Student: What is the target, and where is the binding site?

Tutor: It is a VapC family toxin from a Treponema type II toxin-antitoxin system. The mostly helical site combines hydrophobic side chains, an acidic stretch and nearby loops.

Student: Here is the target sequence: MEERNSPAAVVDASFMAAYFLGLFTGKETSREQGFSKAREAISAIVSQNGQFFVPNIFFYEMGNILHTATHKRITKTERHEIEYDLFELPIVIDGNCDTALMMRIQEFADTYSLSFYDASYLELSGRLQLPLLTFDSALENASRTEGVQKRTSRKN

And the starting 70-residue minibinder: EKKRFKDDEELRELAEKYREEFAKALKKGDEEGVRRLLRELRRELRGAGFSITFFIYFIEVIKEFLKEER

Predicted structure:
Amino acid sequence: MEERNSPAAVVDASFMAAYFLGLFTGKETSREQGFSKAREAISAIVSQNGQFFVPNIFFYEMGNILHTATHKRITKTERHEIEYDLFELPIVIDGNCDTALMMRIQEFADTYSLSFYDASYLELSGRLQLPLLTFDSALENASRTEGVQKRTSRKN
Amino acid sequence: EKKRFKDDEELRELAEKYREEFAKALKKGDEEGVRRLLRELRRELRGAGFSITFFIYFIEVIKEFLKEER
């Protein structure tokens, strides 16, 4: 693994969506435990000239989240503003999913009882040796367990 | 490669304006007011050609100034 001068993390769609949609939470949608945490983590990476890494599915997931939120939590104009800002963020998209990658993701999904899409984030986080920003406790726990497993496996 | 306002004084004035508004909203515990101010500031900076990364830096500067006030 190459050394990094700037911070980096793998981020899932719900975590990034909390950063953006948290600005538009009304009274009836004031569940914002994630907004403060997302703001802190994303700001820390951005302010240090860092990067976010995501699997291929990320932008499809973001598109669906923002579409579903339109005319409920945000207006179409607000969605456009969010999309503009999202595309300005330093996000690096992983390569295309081939047979080898699919099999690796399946192994993580089986081991940790995750959906295939959640496991794709875990696989990327492990392969790049980066922290995984997520609100999903199962995914967060799996990521932590993978970090410990990799460290103990490298010791003889 | 960020485009500034016409000069740094305009940016400083914007920071002072929002610092005061954030302080008022925080003193009243007006959480929705804080979110509204964040949305408004982002729109102003976007209209002036500043990226979301600059907005994040700008917010961090304002937060530091608010911590220094009593």

How are its mutations judged?

Tutor: Each design is built on and compared with the template, the best so far. All structures and binding changes are computed, not measured.

Student: What about glutamate 32 to serine, arginine 42 to histidine, arginine 46 to glutamine and isoleucine 56 to valine?

Tutor: Together they are expected to hurt badly, and no reliable pose emerges. In the template, these helix 2 arginines form salt bridges with target Glu81, Asp85 and Glu88, so lost charge pairing may contribute.

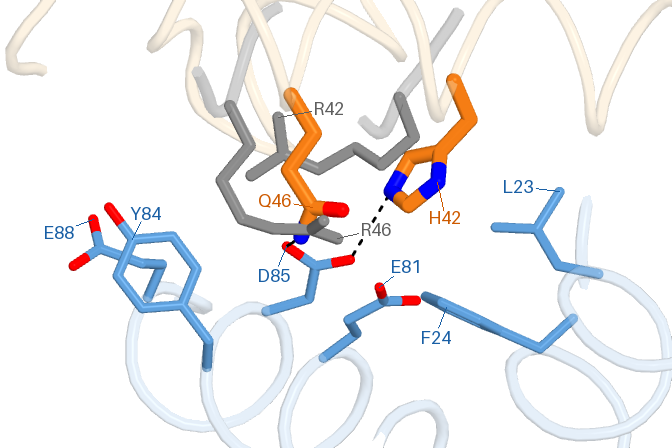
Arginine 46 to glutamine and arginine 42 to histidine near target Asp85, with old side chains gray, new ones orange and target residues blue. Throughout, dashed lines are the polar contacts of just the one model drawn; the text counts only contacts that most of the models share.

Student: And isoleucine 59 to valine with lysine 63 to methionine?

Tutor: This pair is predicted to strengthen binding and becomes the template. Binder Lys63 sits near target Arg39, so replacing it probably relieves repulsion. Both new side chains only graze that arginine, but binder Glu60 gains a salt bridge to it.

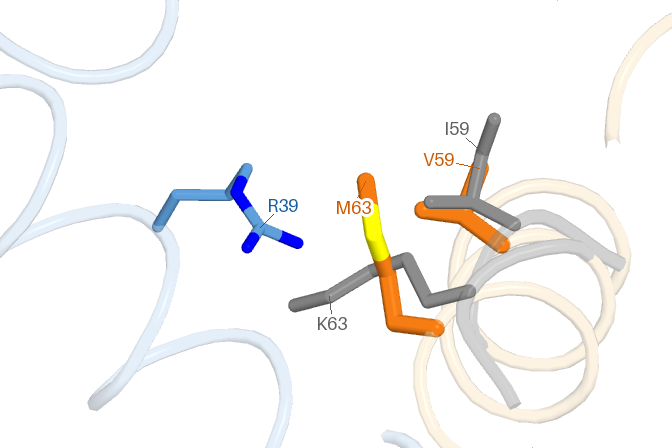
Lysine 63 to methionine and isoleucine 59 to valine beside target Arg39.

Student: What of leucine 38 to valine, arginine 42 to isoleucine, arginine 43 to phenylalanine and arginine 46 to asparagine?

Tutor: They are predicted to weaken binding sharply, leaving the binder's placement uncertain. All three arginines facing the target's acidic helix disappear, along with a leucine resting against target Leu23 and Phe35.

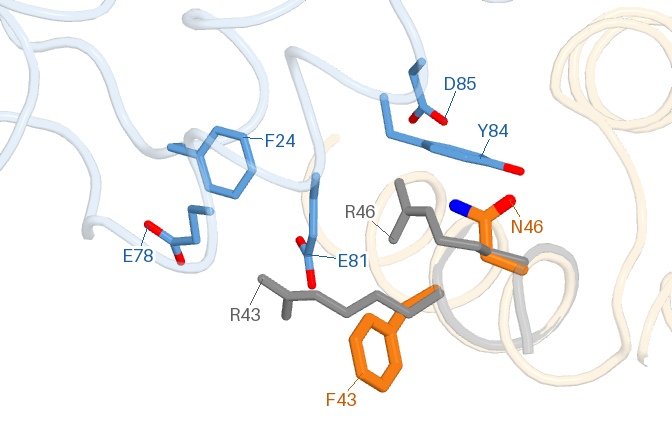
Arginine 46 to asparagine and arginine 43 to phenylalanine, overlaid on the template pose near target Glu78 and Glu81.

Student: How about serine 51 to glutamine, isoleucine 52 to proline, phenylalanine 55 to leucine and isoleucine 56 to tyrosine?

Tutor: That design is expected to hurt greatly and has no dependable pose. Binder Ile52 normally nestles against target Phe20 and Leu89, its backbone hydrogen bonding to Glu88. Proline could disturb that arrangement, while tyrosine might crowd target Ser43 and Val46.

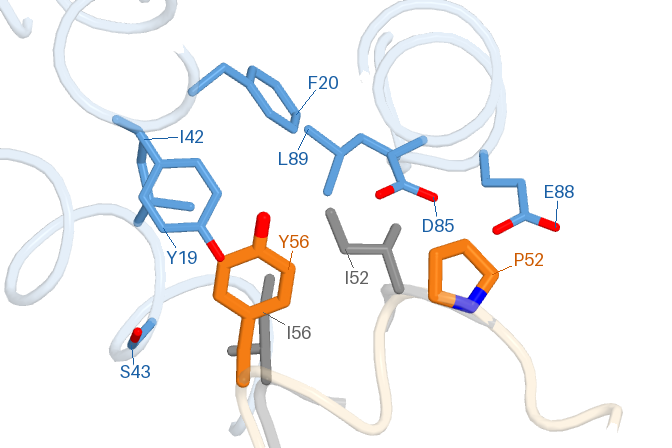
Isoleucine 56 to tyrosine and isoleucine 52 to proline, overlaid on the template pose near target Phe20 and Ser43.

Student: And glutamate 31 to isoleucine with arginine 39 to lysine?

Tutor: Here they are predicted to weaken binding substantially. Binder Lys39 gains a salt bridge with target Glu78 but loses arginine's packing and backbone hydrogen bond with target Leu23. Binder Ile31 finds no steady partner, so the trade seems unfavorable.

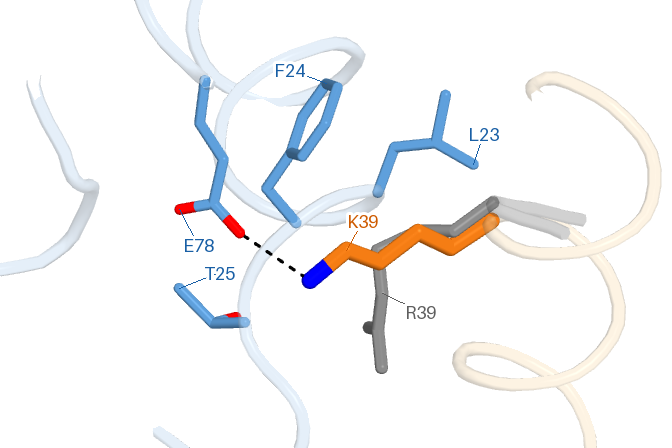
Arginine 39 to lysine among target Leu23, Phe24 and Glu78.

Student: What about arginine 39 to lysine, arginine 43 to methionine, isoleucine 52 to leucine and isoleucine 56 to arginine?

Tutor: These are expected to hurt severely, with no trustworthy pose. Binder Arg43's salt bridges to target Glu78 and Glu81 are removed, and a charge at binder position 56 may suit target Val46 poorly.

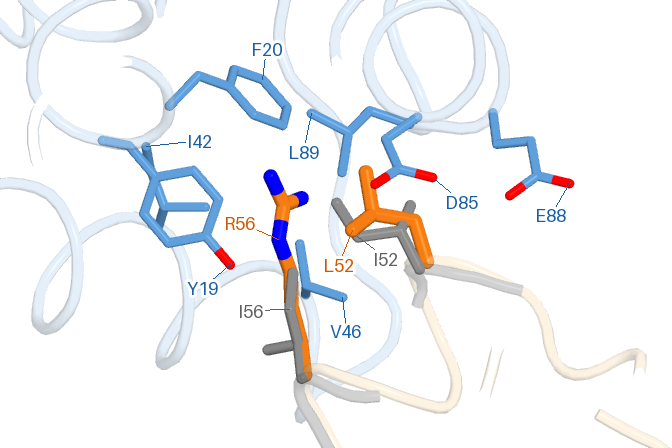
Isoleucine 52 to leucine and isoleucine 56 to arginine, overlaid on the template pose near target Val46 and Leu89.

Student: And arginine 35 to leucine, arginine 46 to aspartate, serine 51 to asparagine and isoleucine 52 to valine?

Tutor: The combination is predicted to weaken binding greatly. Binder Asp46 loses the salt bridges to target Glu81 and Asp85, Leu35 loses one to target Glu32, and the shorter Val52 no longer reaches target Phe20. Any of these could matter.

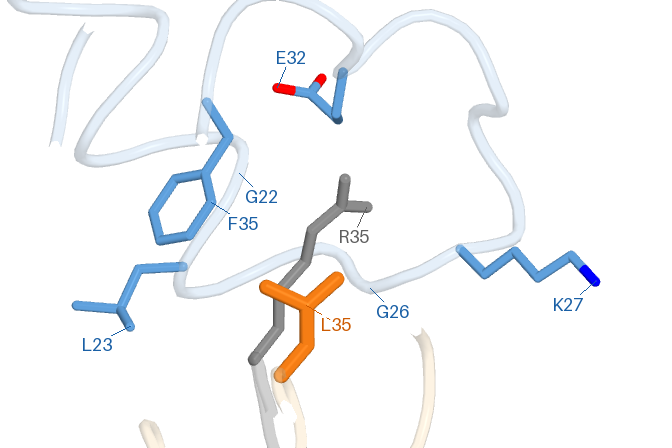
Arginine 35 to leucine near target Gly26, Glu32 and Phe35.

Student: What happens with arginine 39 to methionine and arginine 42 to methionine?

Tutor: The pair is expected to hurt considerably. Both methionines touch target Phe24, but the hydrogen bond to target Leu23 and these arginines' salt bridges to Asp85 and Glu88 vanish. Greasy contact alone apparently cannot compensate.

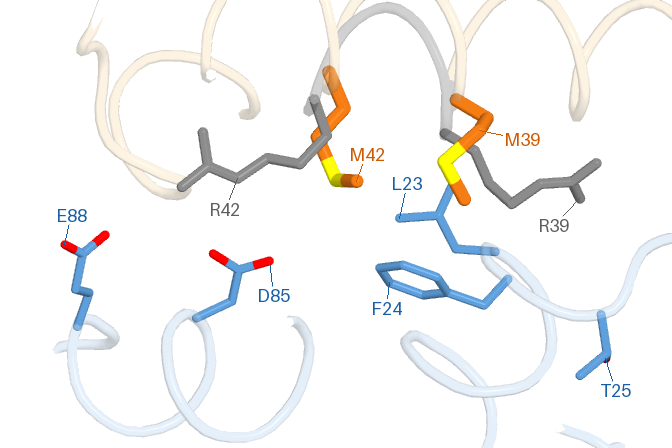
Arginine 39 to methionine and arginine 42 to methionine near target Phe24 and Asp85.

Student: And leucine 38 to phenylalanine with isoleucine 56 to leucine?

Tutor: They are predicted to weaken binding markedly. Binder Phe38 adds contact with target Arg39, but binder Leu56 loses target Ser43, and binder Arg35 slips off target Leu23. Both positions stay hydrophobic, which suggests shape matters.

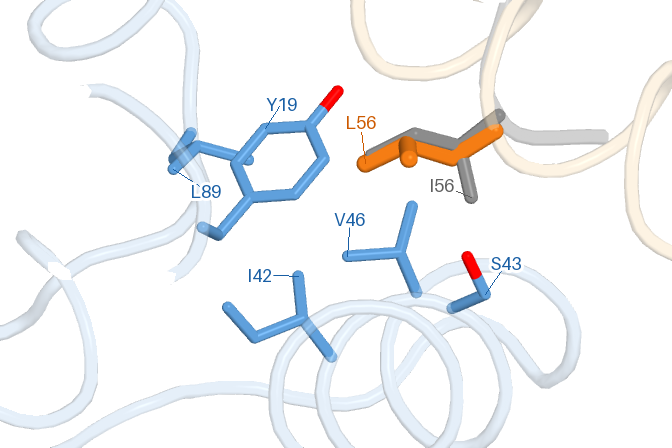
Isoleucine 56 to leucine beside target Ser43 and Val46.

Student: How about leucine 38 to threonine with isoleucine 56 to valine?

Tutor: This is expected to hurt, though less severely. Binder Val56 keeps its partners, but the smaller Thr38 loses target Phe35. Binder Glu60 also swaps its salt bridge for a hydrogen bond to target Ser47.

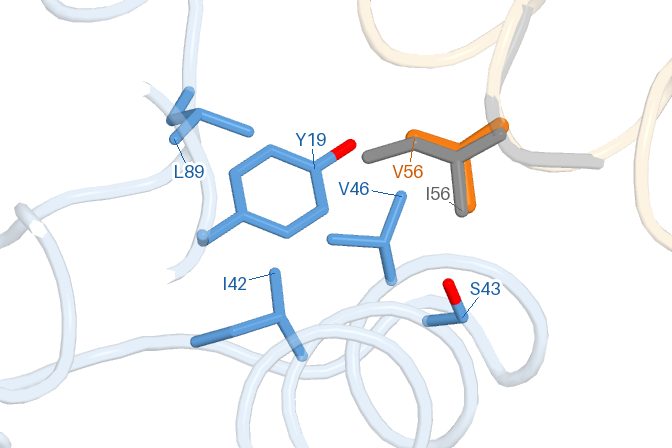
Isoleucine 56 to valine beside target Ser43 and Val46.

Student: And glutamate 32 to lysine with arginine 42 to serine?

Tutor: Those are predicted to weaken binding drastically, with no settled pose. Binder Glu32 only brushes target Thr25, so the likelier cause is tiny serine replacing an arginine that reaches target Asp85 and Glu88.

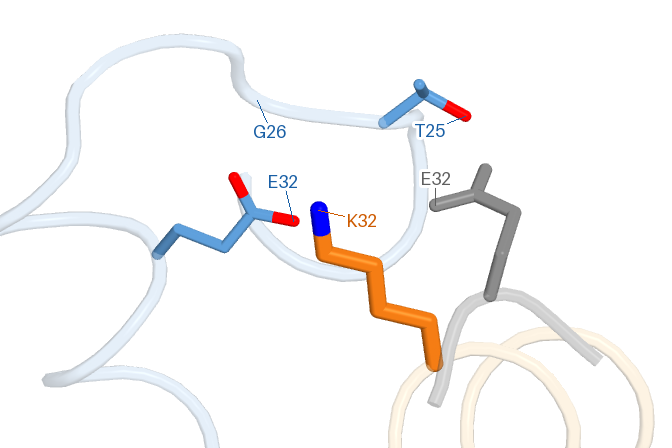
Glutamate 32 to lysine, overlaid on the template pose near target Thr25 and Glu32.

Student: What of phenylalanine 22 to isoleucine, arginine 35 to isoleucine, arginine 42 to tyrosine and threonine 53 to valine?

Tutor: This set is expected to help, and all four enter the template. Binder Tyr42 gives up salt bridges but hydrogen bonds to target Asp85 while lying against Leu23 and Phe24, perhaps satisfying both polar and hydrophobic neighbors. Binder Ile35 trades its bonds to target Gly22 and Glu32 for packing along the Gly26 to Glu28 loop. Binder Val53 makes only glancing contact and Ile22 nothing steady, though no mutation can be credited alone.

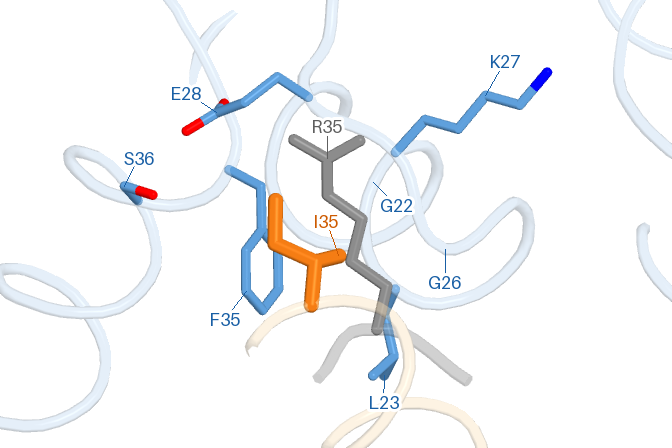
Arginine 35 to isoleucine near target Gly26, Lys27, Glu28 and Phe35.

Student: And glutamate 32 to glutamine, arginine 46 to glutamine, isoleucine 52 to leucine and valine 53 to phenylalanine?

Tutor: They are expected to hurt heavily, and the pose is unresolved. Binder Arg46's salt bridge to target Asp85 goes, and the reshaped helix 3 side chains may fit poorly around target Leu89.

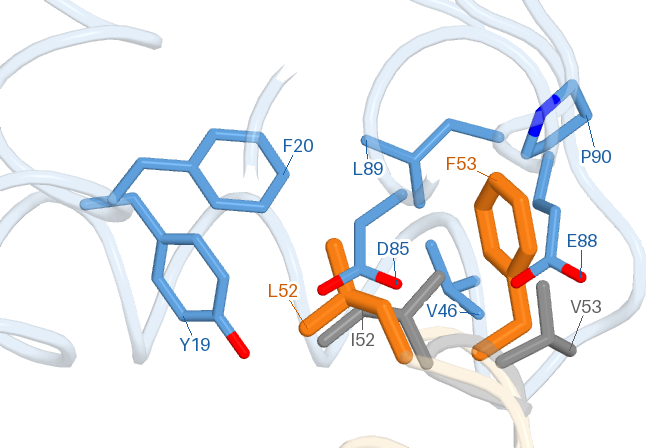
Isoleucine 52 to leucine and valine 53 to phenylalanine, overlaid on the template pose near target Phe20 and Leu89.

Student: What about arginine 43 to aspartate with phenylalanine 55 to histidine?

Tutor: That is predicted to weaken binding steeply, without a credible pose. Aspartate would face target Glu78 and Glu81, probably replacing attraction with repulsion, while histidine is a more polar neighbor for target Leu23.

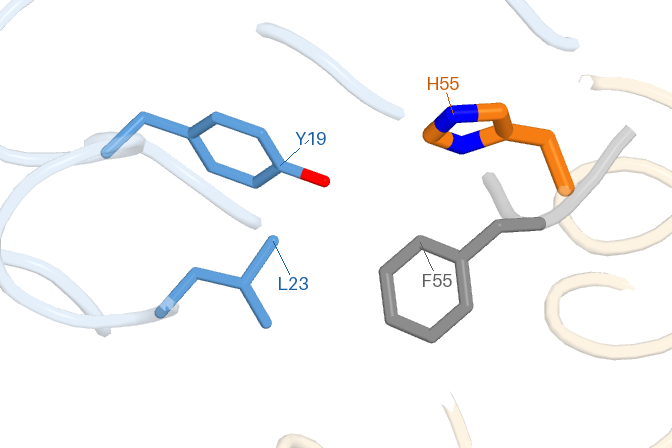
Phenylalanine 55 to histidine, overlaid on the template pose near target Tyr19 and Leu23.

Student: And glutamate 1 to methionine, lysine 3 to glutamate, glutamate 31 to isoleucine and arginine 39 to lysine?

Tutor: These are predicted to strengthen binding and join the template. Binder Ile31 removes a negative charge near target Glu28 and packs against Glu28 and Arg31. Binder Lys39 keeps the hydrogen bond to target Phe24's backbone and adds a salt bridge to Glu78. On the earlier template this same pair is expected to hurt, so its changed surroundings probably matter. Binder positions 1 and 3 make no steady contact, but may contribute indirectly.

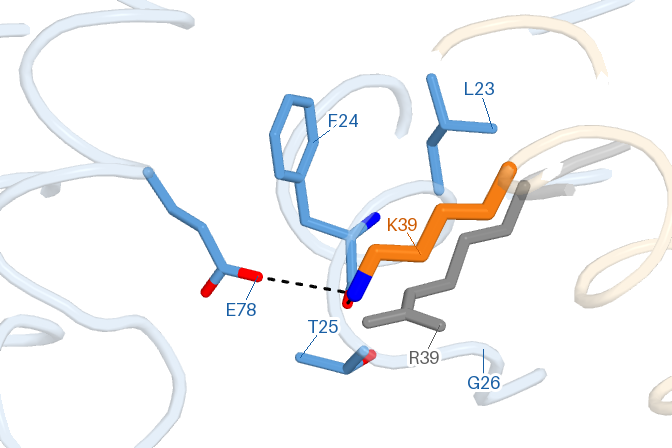
Arginine 39 to lysine among target Phe24, Gly26 and Glu78.

Student: How about phenylalanine 55 to histidine with tyrosine 57 to valine?

Tutor: The two are expected to hurt greatly, giving no convincing pose. Binder Tyr57 has no steady target partner, so suspicion falls on losing Phe55 against target Leu23, although histidine is never tested alone.

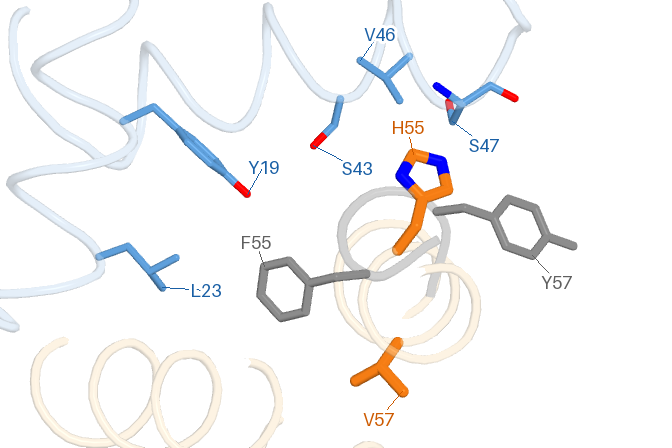
Phenylalanine 55 to histidine and tyrosine 57 to valine, overlaid on the template pose near target Leu23 and Ser47.

Student: Which design is best overall?

Tutor: The current template, predicted to bind far better than the start, with a confidently modelled interface: MKERFKDDEELRELAEKYREEIAKALKKGDIEGVIRLLKELYRELRGAGFSIVFFIYFVEVIMEFLKEER

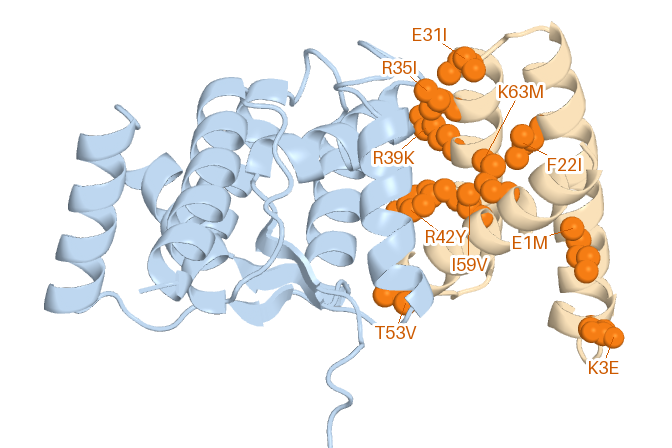
The whole final complex, target pale blue and binder pale orange, with side chains that differ from the start as orange spheres.

Student: So what does this target want from a binder?

Tutor: On helix 2, the predictions favor positive Lys39, Arg43 and Arg46 facing the target's acidic helix, Tyr42 combining packing with a hydrogen bond, and hydrophobic Ile31, Ile35 and Leu38 along the target's loop and Phe35. On helix 3, they favor Ile52, Phe55 and Ile56 against the hydrophobic surface, with Glu60 and neutral Met63 beside target Arg39.

They disfavor removing or reversing the charge at binder positions 43 and 46, losing polar bonding at 42, making 55 polar, and reshaping 38, 52 or 56. Because the mutations come in groups, each preference remains an inference.